The binder in this case covers a patch on a bacterial Rieske domain-containing protein, where neighboring β-strands, the loop that joins them and a short helix form a mixed surface of greasy, polar and charged side chains. The binder is an antibody Fv, with residues numbered sequentially along the heavy and light chains rather than by an antibody convention. All structures and binding outcomes here come from computation, not from experiment.

Target sequence: MKTLIRENTNVAGHLLKGKWESPLKTVDDLQTDEGSVIRVNGKRAGAYKDKNQNVYMVDTTCRHMGCEVEWNSGDRTWDCPCHGSRYSVTGEVLEGPAKQPLNKVEE

Starting Fv: VH: EVQLQQSGAELVRPGASVKLSCTASGFSLRFFWIHWVKQRPEQGLEWIGRIFAYKGKSEYDPSFQGKATITADTSSNTAYLELSSLTSEDTAVYYCTRLDLTLPGEKYYWGQGTSVTVSS VL: DIQMTQSPASLSASVGETVTITCRASGNIDDDLAWYQQKQGKSPQLLVYNTNNLADGVPSRFSGSGSGTQYSLKINSLQPEDFGSYYCQHIDYGGRLTFGGGTKLEVK

Predicted starting complex, target first:
């Protein structure tokens, strides 16, 4: 009971924390080989800038339970902190429990 | 599927201008550098310049300053190359390209090329 | 600015031979070098990226090597479909594309 409650509270914290972080980087703030959650046209997006200066954009909402994914610079992946789903730079599923790729960012 | 589709062949007179198009499908060109490359008959590949449509930022090889103008229209997902004051030296095939050589599964995309012939 | 010196400019060889094409960069390019094949009338097709990684669908008879300023493309046991033009290419962090002058590989 106590452990289950703690784990569920931690998952809820990750969901809320990801939605609350307001002062985001913009595309211009990205360094080469950097992934980050950024602001584009007033919306949140996950972005990675490659060594050719291209920017790859994904919707950061995990397709399992809607937690916000975080950038893992060591693996160049988007990782869901809630249940461990992992996605490629372009949002393709690498590890479940998610079964669908991250949504494309419009604009 | 990612593709770059280029406009058709052009036959033009010296002194005129021409505007070539490169339309992206399968991705938004807004956050990718689109490069333009020239290849004269039986010769090598020359970089003209590139554009990042999000900021409308274009960059050129110095030898194409004043000759080439690179623009993009994000609403039509199309990059453009305009060549001015055409001479016989502008007779070439012009390619647009997007390069993704740094990611897993390394991908590259070249348009099919547009032939421009400058003839009196 | 980095310049790429590709050699030879042309090369005649027979099916079954092994050939090597080289590119020298005017400065260290940290293995950021690609090789392309171009058939007449077609756009360039990627063979090798980051010096020695084969692109998808490229036969294993192609291999790249090199470091620093010296790079090579090797084609073992030439096949009829290997004749055409070859280019090395570098892209720097400023995004400029630099091409070697090309090598035309012709059947002997």
């Amino acid at each position: 009971m106590k452990t289950l409650i703690r784990e569920n509270t931690n998952v809820a914290g990750h969901l809320l924390k990801g939605k609350w972080e307001s002062p985001l980087k913009t595309v211009d703030d990205l360094q080469t080989d950097e992934g980050s959650v950024i602001r584009v046209n007033g919306k949140r997006a996950g972005a990675y800038k490659d060594k050719n200066q291209n920017v790859y954009m994904v919707d950061t909402t995990c397709r399992h339970m809607g937690c916000e994914v975080e950038w893992n610079s060591g693996d160049r992946t988007w990782d869901c902190p809630c249940h461990g789903s992992r996605y490629s730079v372009t949002g393709e599923v690498l590890e479940g429990p998610a079964k669908q790729p991250l949504n494309k960012v419009e604009e | 599927e990612v593709q770059l589709q280029q406009s058709g062949a052009e036959l033009v007179r010296p002194g005129a201008s021409v505007k070539l198009s490169c339309t992206a499908s399968g991705f938004s060109l807004r956050f990718f550098w689109i490069h333009w490359v020239k290849q004269r008959p039986e010769q090598g590949l020359e970089w003209i310049g590139r554009i990042f449509a999000y900021k409308g930022k274009s960059e050129y090889d110095p030898s194409f300053q004043g000759k080439a103008t690179i623009t993009a229209d994000t609403s039509s997902n199309t990059a453009y190359l305009e060549l001015s004051s055409l001479t016989s030296e502008d007779t070439a095939v012009y390619y647009c390209t997007r390069l993704d050589l740094t990611l897993p599964g390394e991908k590259y995309y070249w348009g099919q090329g547009t032939s421009v012939t400058v003839s009196s | 600015d980095i310049q790429m010196t590709q050699s030879p400019a042309s090369l005649s060889a027979s099916v079954g031979e092994t050939v090597t094409i080289t590119c020298r960069a005017s400065g260290n390019i940290d293995d950021d070098l690609a090789w392309y094949q171009q058939k007449q009338g077609k756009s360039p097709q990627l063979l090798v990226y980051n010096t020695n990684n084969l692109a998808d669908g490229v036969p294993s008879r192609f291999s790249g090597s090199g470091s620093g300023t010296q790079y090579s493309l090797k084609i073992n046991s030439l096949q009829p479909e290997d004749f055409g033009s070859y280019y090395c290419q570098h892209i720097d962090y400023g995004g400029r594309l630099t091409f070697g002058g090309g090598t035309k590989l012709e059947v002997k």

At the outset, heavy F31, F52 and Y54 gather around target V27 in the helix, and heavy K55 forms a salt bridge with target D28. Heavy F32 and W33 lie along the strand running from target Q53 to Y56. CDR-H3 reaches target Y48, K51, Y56 and V89, while light D32 and I91 meet target K51 and N52. Each step is compared with the parent, the best design up to that point.

## Step 1: heavy position 50

Heavy R50→Y, in CDR-H2, is predicted to destabilize the complex. The arginine only grazes target N52, yet with tyrosine the Fv can no longer be placed reliably. So slight a contact does not explain the loss, though a rigid ring may fit poorly where a flexible, charged chain sat. The parent stays.

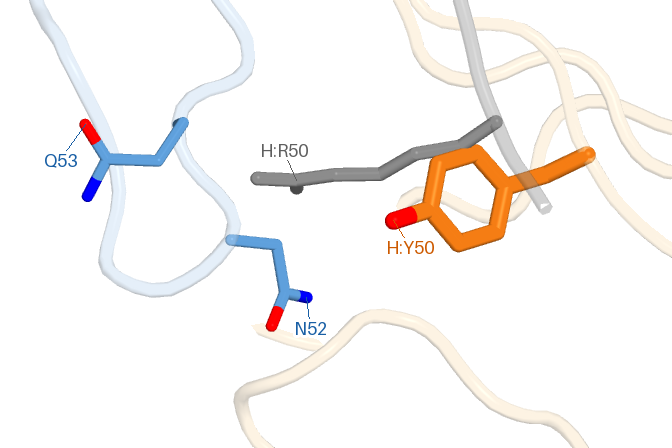
Heavy R50→Y near target N52 and Q53, with the old side chain in gray, the new one in orange and the target's residues in blue. In every panel, a dashed line is a polar contact in that particular model; the discussion ignores those that don't recur across predictions.

## Step 2: heavy positions 30 and 103

With heavy R30→T in CDR-H1 and heavy L103→G in CDR-H3, predicted affinity increases. Both swaps give up contacts. The arginine's hydrogen bond to target N41 goes, and threonine finds no lasting partner. The leucine lay against target Y48, Y56 and V89, whereas glycine merely brushes D50, N52 and Y56.

Other residues step in: heavy P104 now packs against target Y56 and V89, and heavy Y54 reaches target V40. Glycine may let the loop settle differently, although the two swaps cannot be credited separately. Both carry forward into the new parent.

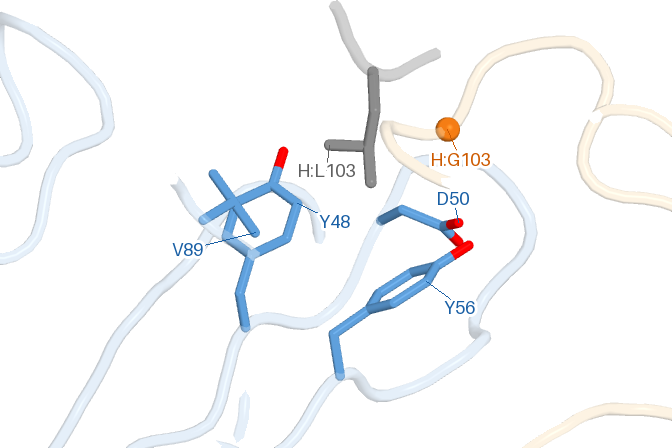
Heavy L103→G, shown with target Y48, D50, Y56 and V89.

## Step 3: heavy position 31

After heavy F31→V in CDR-H1, the Fv is predicted to bind much more weakly. The phenylalanine spans a hydrophobic cluster of target V27, V40, V55 and M57, and its backbone hydrogen-bonds to that of V55. The valine variant has no dependable binding geometry. Valine is greasy too, but it is probably too short to bridge the cluster. The swap is dropped.

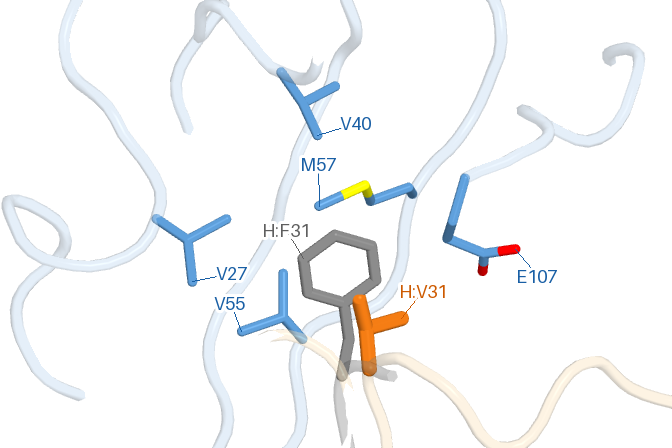
Heavy F31→V among target V27, V40, V55, M57 and E107.

## Step 4: heavy positions 33 and 54

Heavy W33→F in CDR-H1, together with heavy Y54→W in CDR-H2, is predicted to destabilize the complex severely. In the parent, W33 rests on target Q53 and hydrogen-bonds to its backbone, while its own backbone bonds to target N54. Heavy Y54 covers target V27 and V40.

The variant's position on the target is uncertain. Phenylalanine lacks the indole NH that donates a hydrogen bond, and tryptophan may crowd the valines, so either swap could be responsible. Neither is kept.

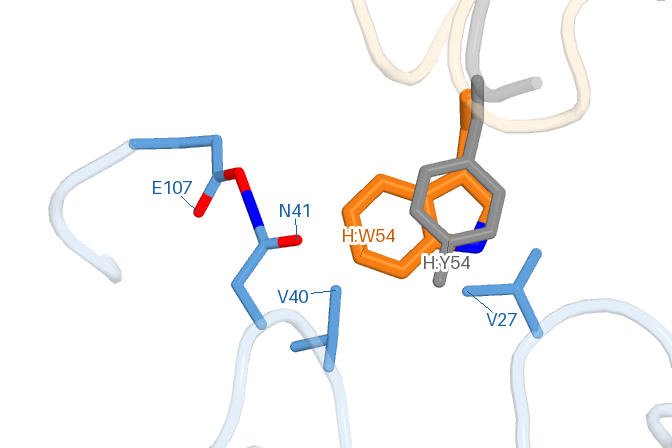
Heavy Y54→W beside target V27, V40, N41 and E107, with the variant laid onto the parent's pose.

## Step 5: heavy position 32

Predicted affinity decreases sharply with heavy F32→H in CDR-H1. The phenylalanine lies against target N54 and Y56, and with histidine no trustworthy arrangement emerges. Imidazole is smaller, more polar and costlier to strip of water, which suggests that this site needs a broad nonpolar face. The parent is unchanged.

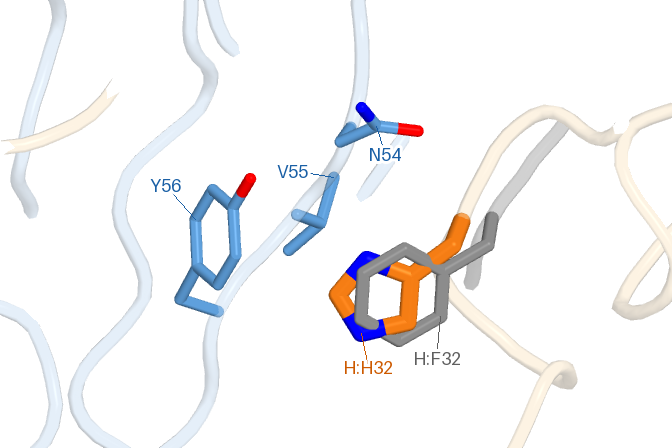
Heavy F32→H next to target N54, V55 and Y56.

## Step 6: heavy positions 102 and 104

The CDR-H3 pair heavy T102→I and P104→K is predicted to stabilize the complex. Threonine touched target K51 and hydrogen-bonded to N52, whereas isoleucine packs against target Y56. Proline had covered target Y48, Y56, V89 and T90, but lysine makes no persistent contact.

Heavy H35 and R50 gain hydrogen bonds to target N52, and heavy D100 packs against target Y56, while heavy F52 leaves target V55. The loop appears to rearrange, with isoleucine taking over part of the hydrophobic patch, but neither swap is tested alone. This design becomes the parent.

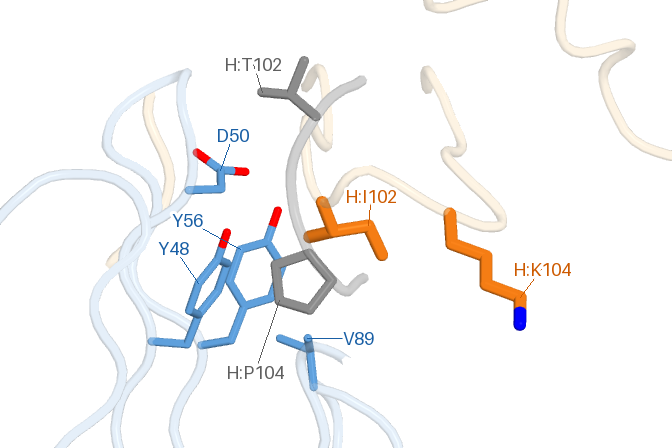
Heavy T102→I and P104→K with target Y48, D50, Y56 and V89, the old binder laid onto the new pose.

## Step 7: heavy positions 98 and 99

Combining heavy R98→G and L99→F, at the start of CDR-H3, gives an Fv predicted to bind far more weakly. The arginine scarcely met target Y56, and glycine has no stable contact. The backbone of L99 bonded to target N52 and N54; phenylalanine keeps the N54 bond but only packs against N52.

Heavy H35 and R50 also lose their bonds to target N52, and heavy L101 loses its bond to target D50. New packing by heavy F52 and I102 does not make up the deficit. A loosened loop base or an oversized ring could each disturb this region. Both swaps are discarded.

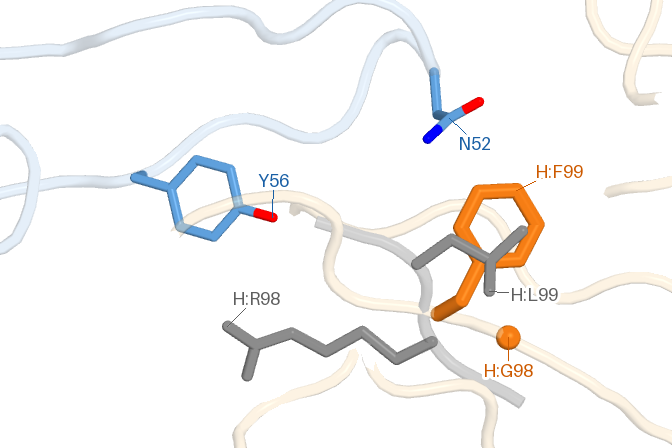
Heavy L99→F and R98→G near target N52 and Y56.

## Step 8: heavy positions 101 and 102

Heavy L101→Y with heavy I102→T, both in CDR-H3, leaves predicted affinity about the same. Like leucine, tyrosine packs against target K51 and N52 and bonds through its backbone to D50, and it adds a main-chain bond with K51. Threonine keeps the isoleucine's contact with target Y56 and also touches Y48.

Meanwhile heavy R50 lets go of target N52, heavy F52 leaves target V27, and the salt bridge from light D32 to target K51 breaks. Gains and losses may simply cancel. The parent remains.

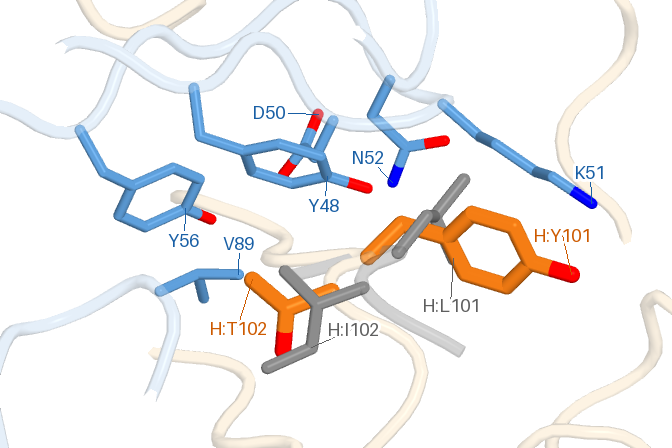
Heavy L101→Y and I102→T with target Y48, D50, K51, N52, Y56 and V89.

## Step 9: heavy positions 32 and 50

Heavy F32→Q in CDR-H1 plus heavy R50→P in CDR-H2 is predicted to destabilize the complex greatly. The parent's ring packs against target N54 and Y56, and its arginine bonds to the backbone of target N52. The variant cannot be positioned with any assurance. Glutamine offers no aromatic face, and proline may distort the local backbone, so there are plausible causes at both sites. The pair is set aside.

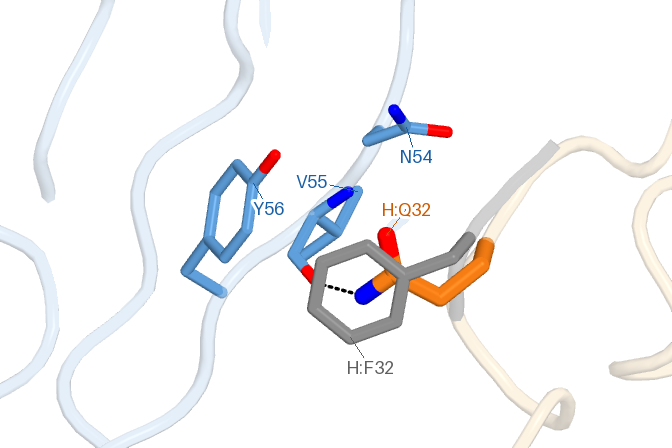
Heavy F32→Q alongside target N54, V55 and Y56.

## Step 10: heavy position 50

With heavy R50→F alone, predicted affinity decreases steeply. The arginine's hydrogen bond to the backbone of target N52 disappears, and the ring makes no sustained contact. Heavy H35 loses target N52 as well, heavy S28 loses target E107, and heavy F52 leaves target V27, although heavy I102 gains target Y48 and V89.

Tyrosine also fared poorly here, when the arginine had no such bond. The trouble therefore probably goes beyond that bond, perhaps to how position 50 supports the surrounding loops. Arginine stays.

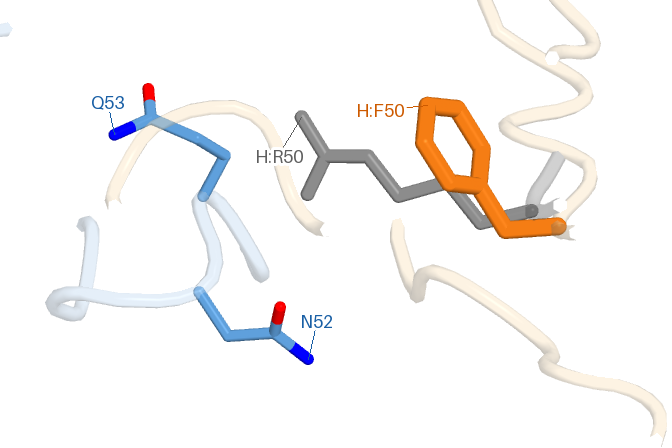
Heavy R50→F near target N52 and Q53.

## Step 11: heavy positions 50 and 99

The Fv carrying heavy R50→L in CDR-H2 and L99→V in CDR-H3 is predicted to bind much more weakly. Both original residues hydrogen-bond to target N52, and L99 also bonds to N54. No convincing binding mode survives the swaps. Leucine cannot supply arginine's polar tip, and β-branched valine may constrain the loop backbone, but their effects cannot be separated. The parent holds.

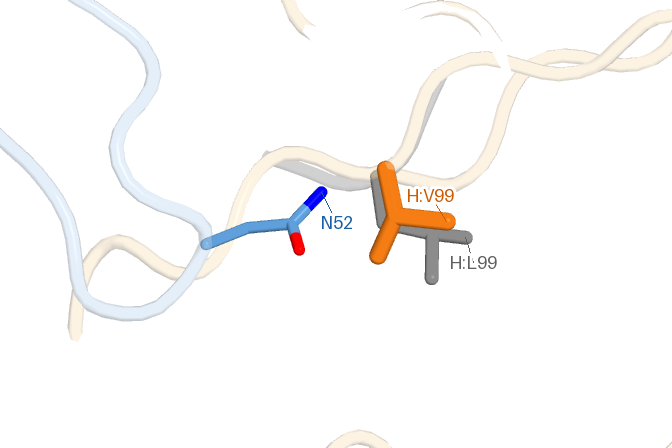
Heavy L99→V beside target N52.

## Step 12: heavy positions 28 and 32

A large decrease in predicted affinity follows heavy S28→Y and F32→I, both in CDR-H1. Serine's hydrogen bond to target E107 gives way to a glancing contact between tyrosine and target V105 and E106. Isoleucine still touches target N54 and Y56, though presumably less snugly than a flat ring.

Heavy H35 and R50 lose their bonds to target N52, while heavy E106 gains a salt bridge and light N50 a hydrogen bond with target K51. New polar contacts thus do not guarantee a better predicted complex. Neither swap is carried forward.

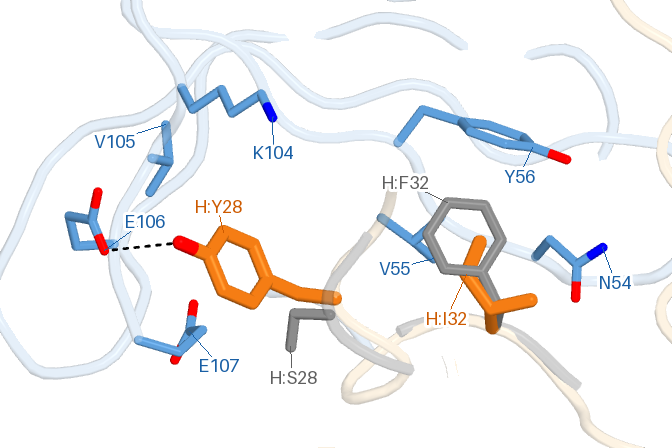
Heavy F32→I and S28→Y with target N54 to Y56 and K104 to E107.

## Step 13: heavy positions 99 and 102

In CDR-H3, heavy L99→Q and I102→M are together predicted to destabilize the complex. Glutamine preserves the backbone bonds to target N52 and N54, and methionine extends the packing from target Y56 to V89. Heavy R50 loses its bond to target N52, but otherwise the contacts say little about the decline. Burying a polar amide or immobilizing a flexible methionine may carry a cost. The parent is retained.

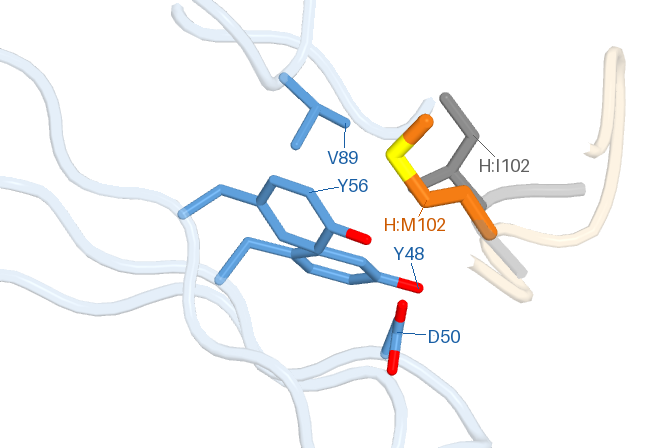
Heavy I102→M with target Y48, D50, Y56 and V89.

## Step 14: heavy position 101

With heavy L101→H in CDR-H3, the Fv is predicted to bind more tightly. Histidine keeps the leucine's backbone bond to target D50 and its packing against K51 and N52, and adds a main-chain bond with K51. Next door, heavy I102 spreads onto target Y48 and V89.

The gain comes even though heavy H35 and R50 release target N52 and heavy F52 leaves target V27, so those contacts appear dispensable. A compact polar ring may suit this exposed loop. Tyrosine made the same extra bond in step 8 without a net gain, albeit alongside another swap, so the bond may not be the whole reason. H101 joins the parent.

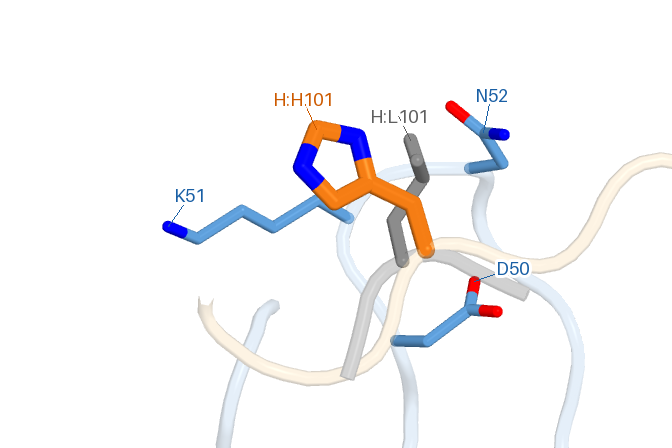
Heavy L101→H against target D50, K51 and N52.

## Step 15: heavy positions 31 and 101

Predicted affinity is essentially unchanged by heavy F31→Y in CDR-H1 with heavy H101→R in CDR-H3. Tyrosine retains the phenylalanine's packing on target V27, V55 and M57 and the backbone bond to V55, losing only V40. Arginine reproduces the histidine's contacts with target D50, K51 and N52. Both sites seem tolerant of these side chains, though opposing effects could be hidden. The parent stands.

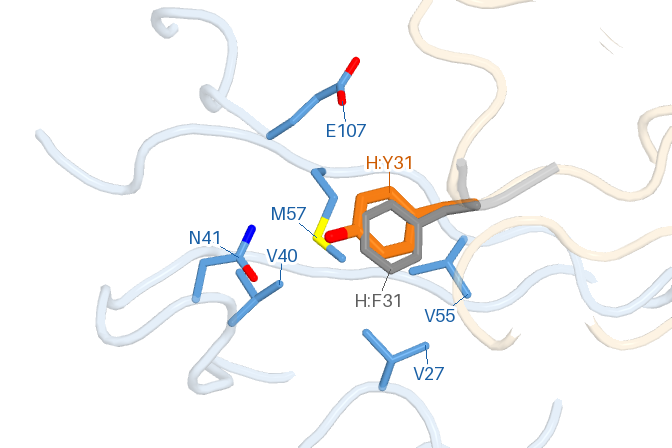
Heavy F31→Y among target V27, V40, N41, V55, M57 and E107.

## The resulting design

The best design is that of step 14, which carries heavy R30→T, L101→H, T102→I, L103→G and P104→K. It is predicted to bind far more tightly than the starting Fv, and its interface is modelled with confidence. In this complex, heavy T30 hydrogen-bonds to target E107, and the backbone of heavy G103 bonds to target K51.

Final Fv: VH: EVQLQQSGAELVRPGASVKLSCTASGFSLTFFWIHWVKQRPEQGLEWIGRIFAYKGKSEYDPSFQGKATITADTSSNTAYLELSSLTSEDTAVYYCTRLDHIGKGEKYYWGQGTSVTVSS VL: DIQMTQSPASLSASVGETVTITCRASGNIDDDLAWYQQKQGKSPQLLVYNTNNLADGVPSRFSGSGSGTQYSLKINSLQPEDFGSYYCQHIDYGGRLTFGGGTKLEVK

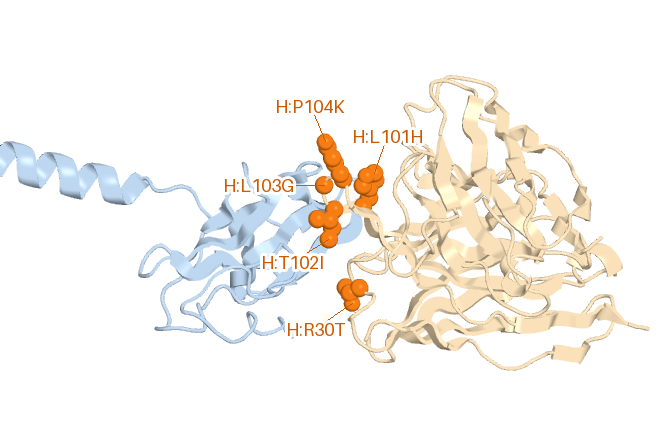
The whole final complex, with the target in pale blue, the binder in pale orange and the side chains that differ from the start as orange spheres.

## What the target wants

The predictions favor an interface carried by heavy CDR-H1 and CDR-H3. Heavy position 31 calls for an aromatic ring over target V27, V55 and M57, and position 32 for phenylalanine against target N54 and Y56. Heavy W33 on target Q53 and Y54 on target V27 are best retained, though they are only tested together. The salt bridge from heavy K55 to target D28 is present in both the starting and final designs but is never tested.

Target D50, K51, N52 and N54 are held largely by the binder's backbone, with leucine favored at heavy 99 and histidine at 101, where arginine also appears acceptable. The greasy patch of target Y48, Y56 and V89 is covered in turn by heavy 103, 104 and 102. The favored arrangement has isoleucine at 102, followed by glycine and lysine.

The predictions argue against shrinking heavy F31 and against smaller or more polar side chains at heavy 32. They also disfavor replacing heavy R50, since every variant lacking it fares worse, even though it has little direct contact with the target.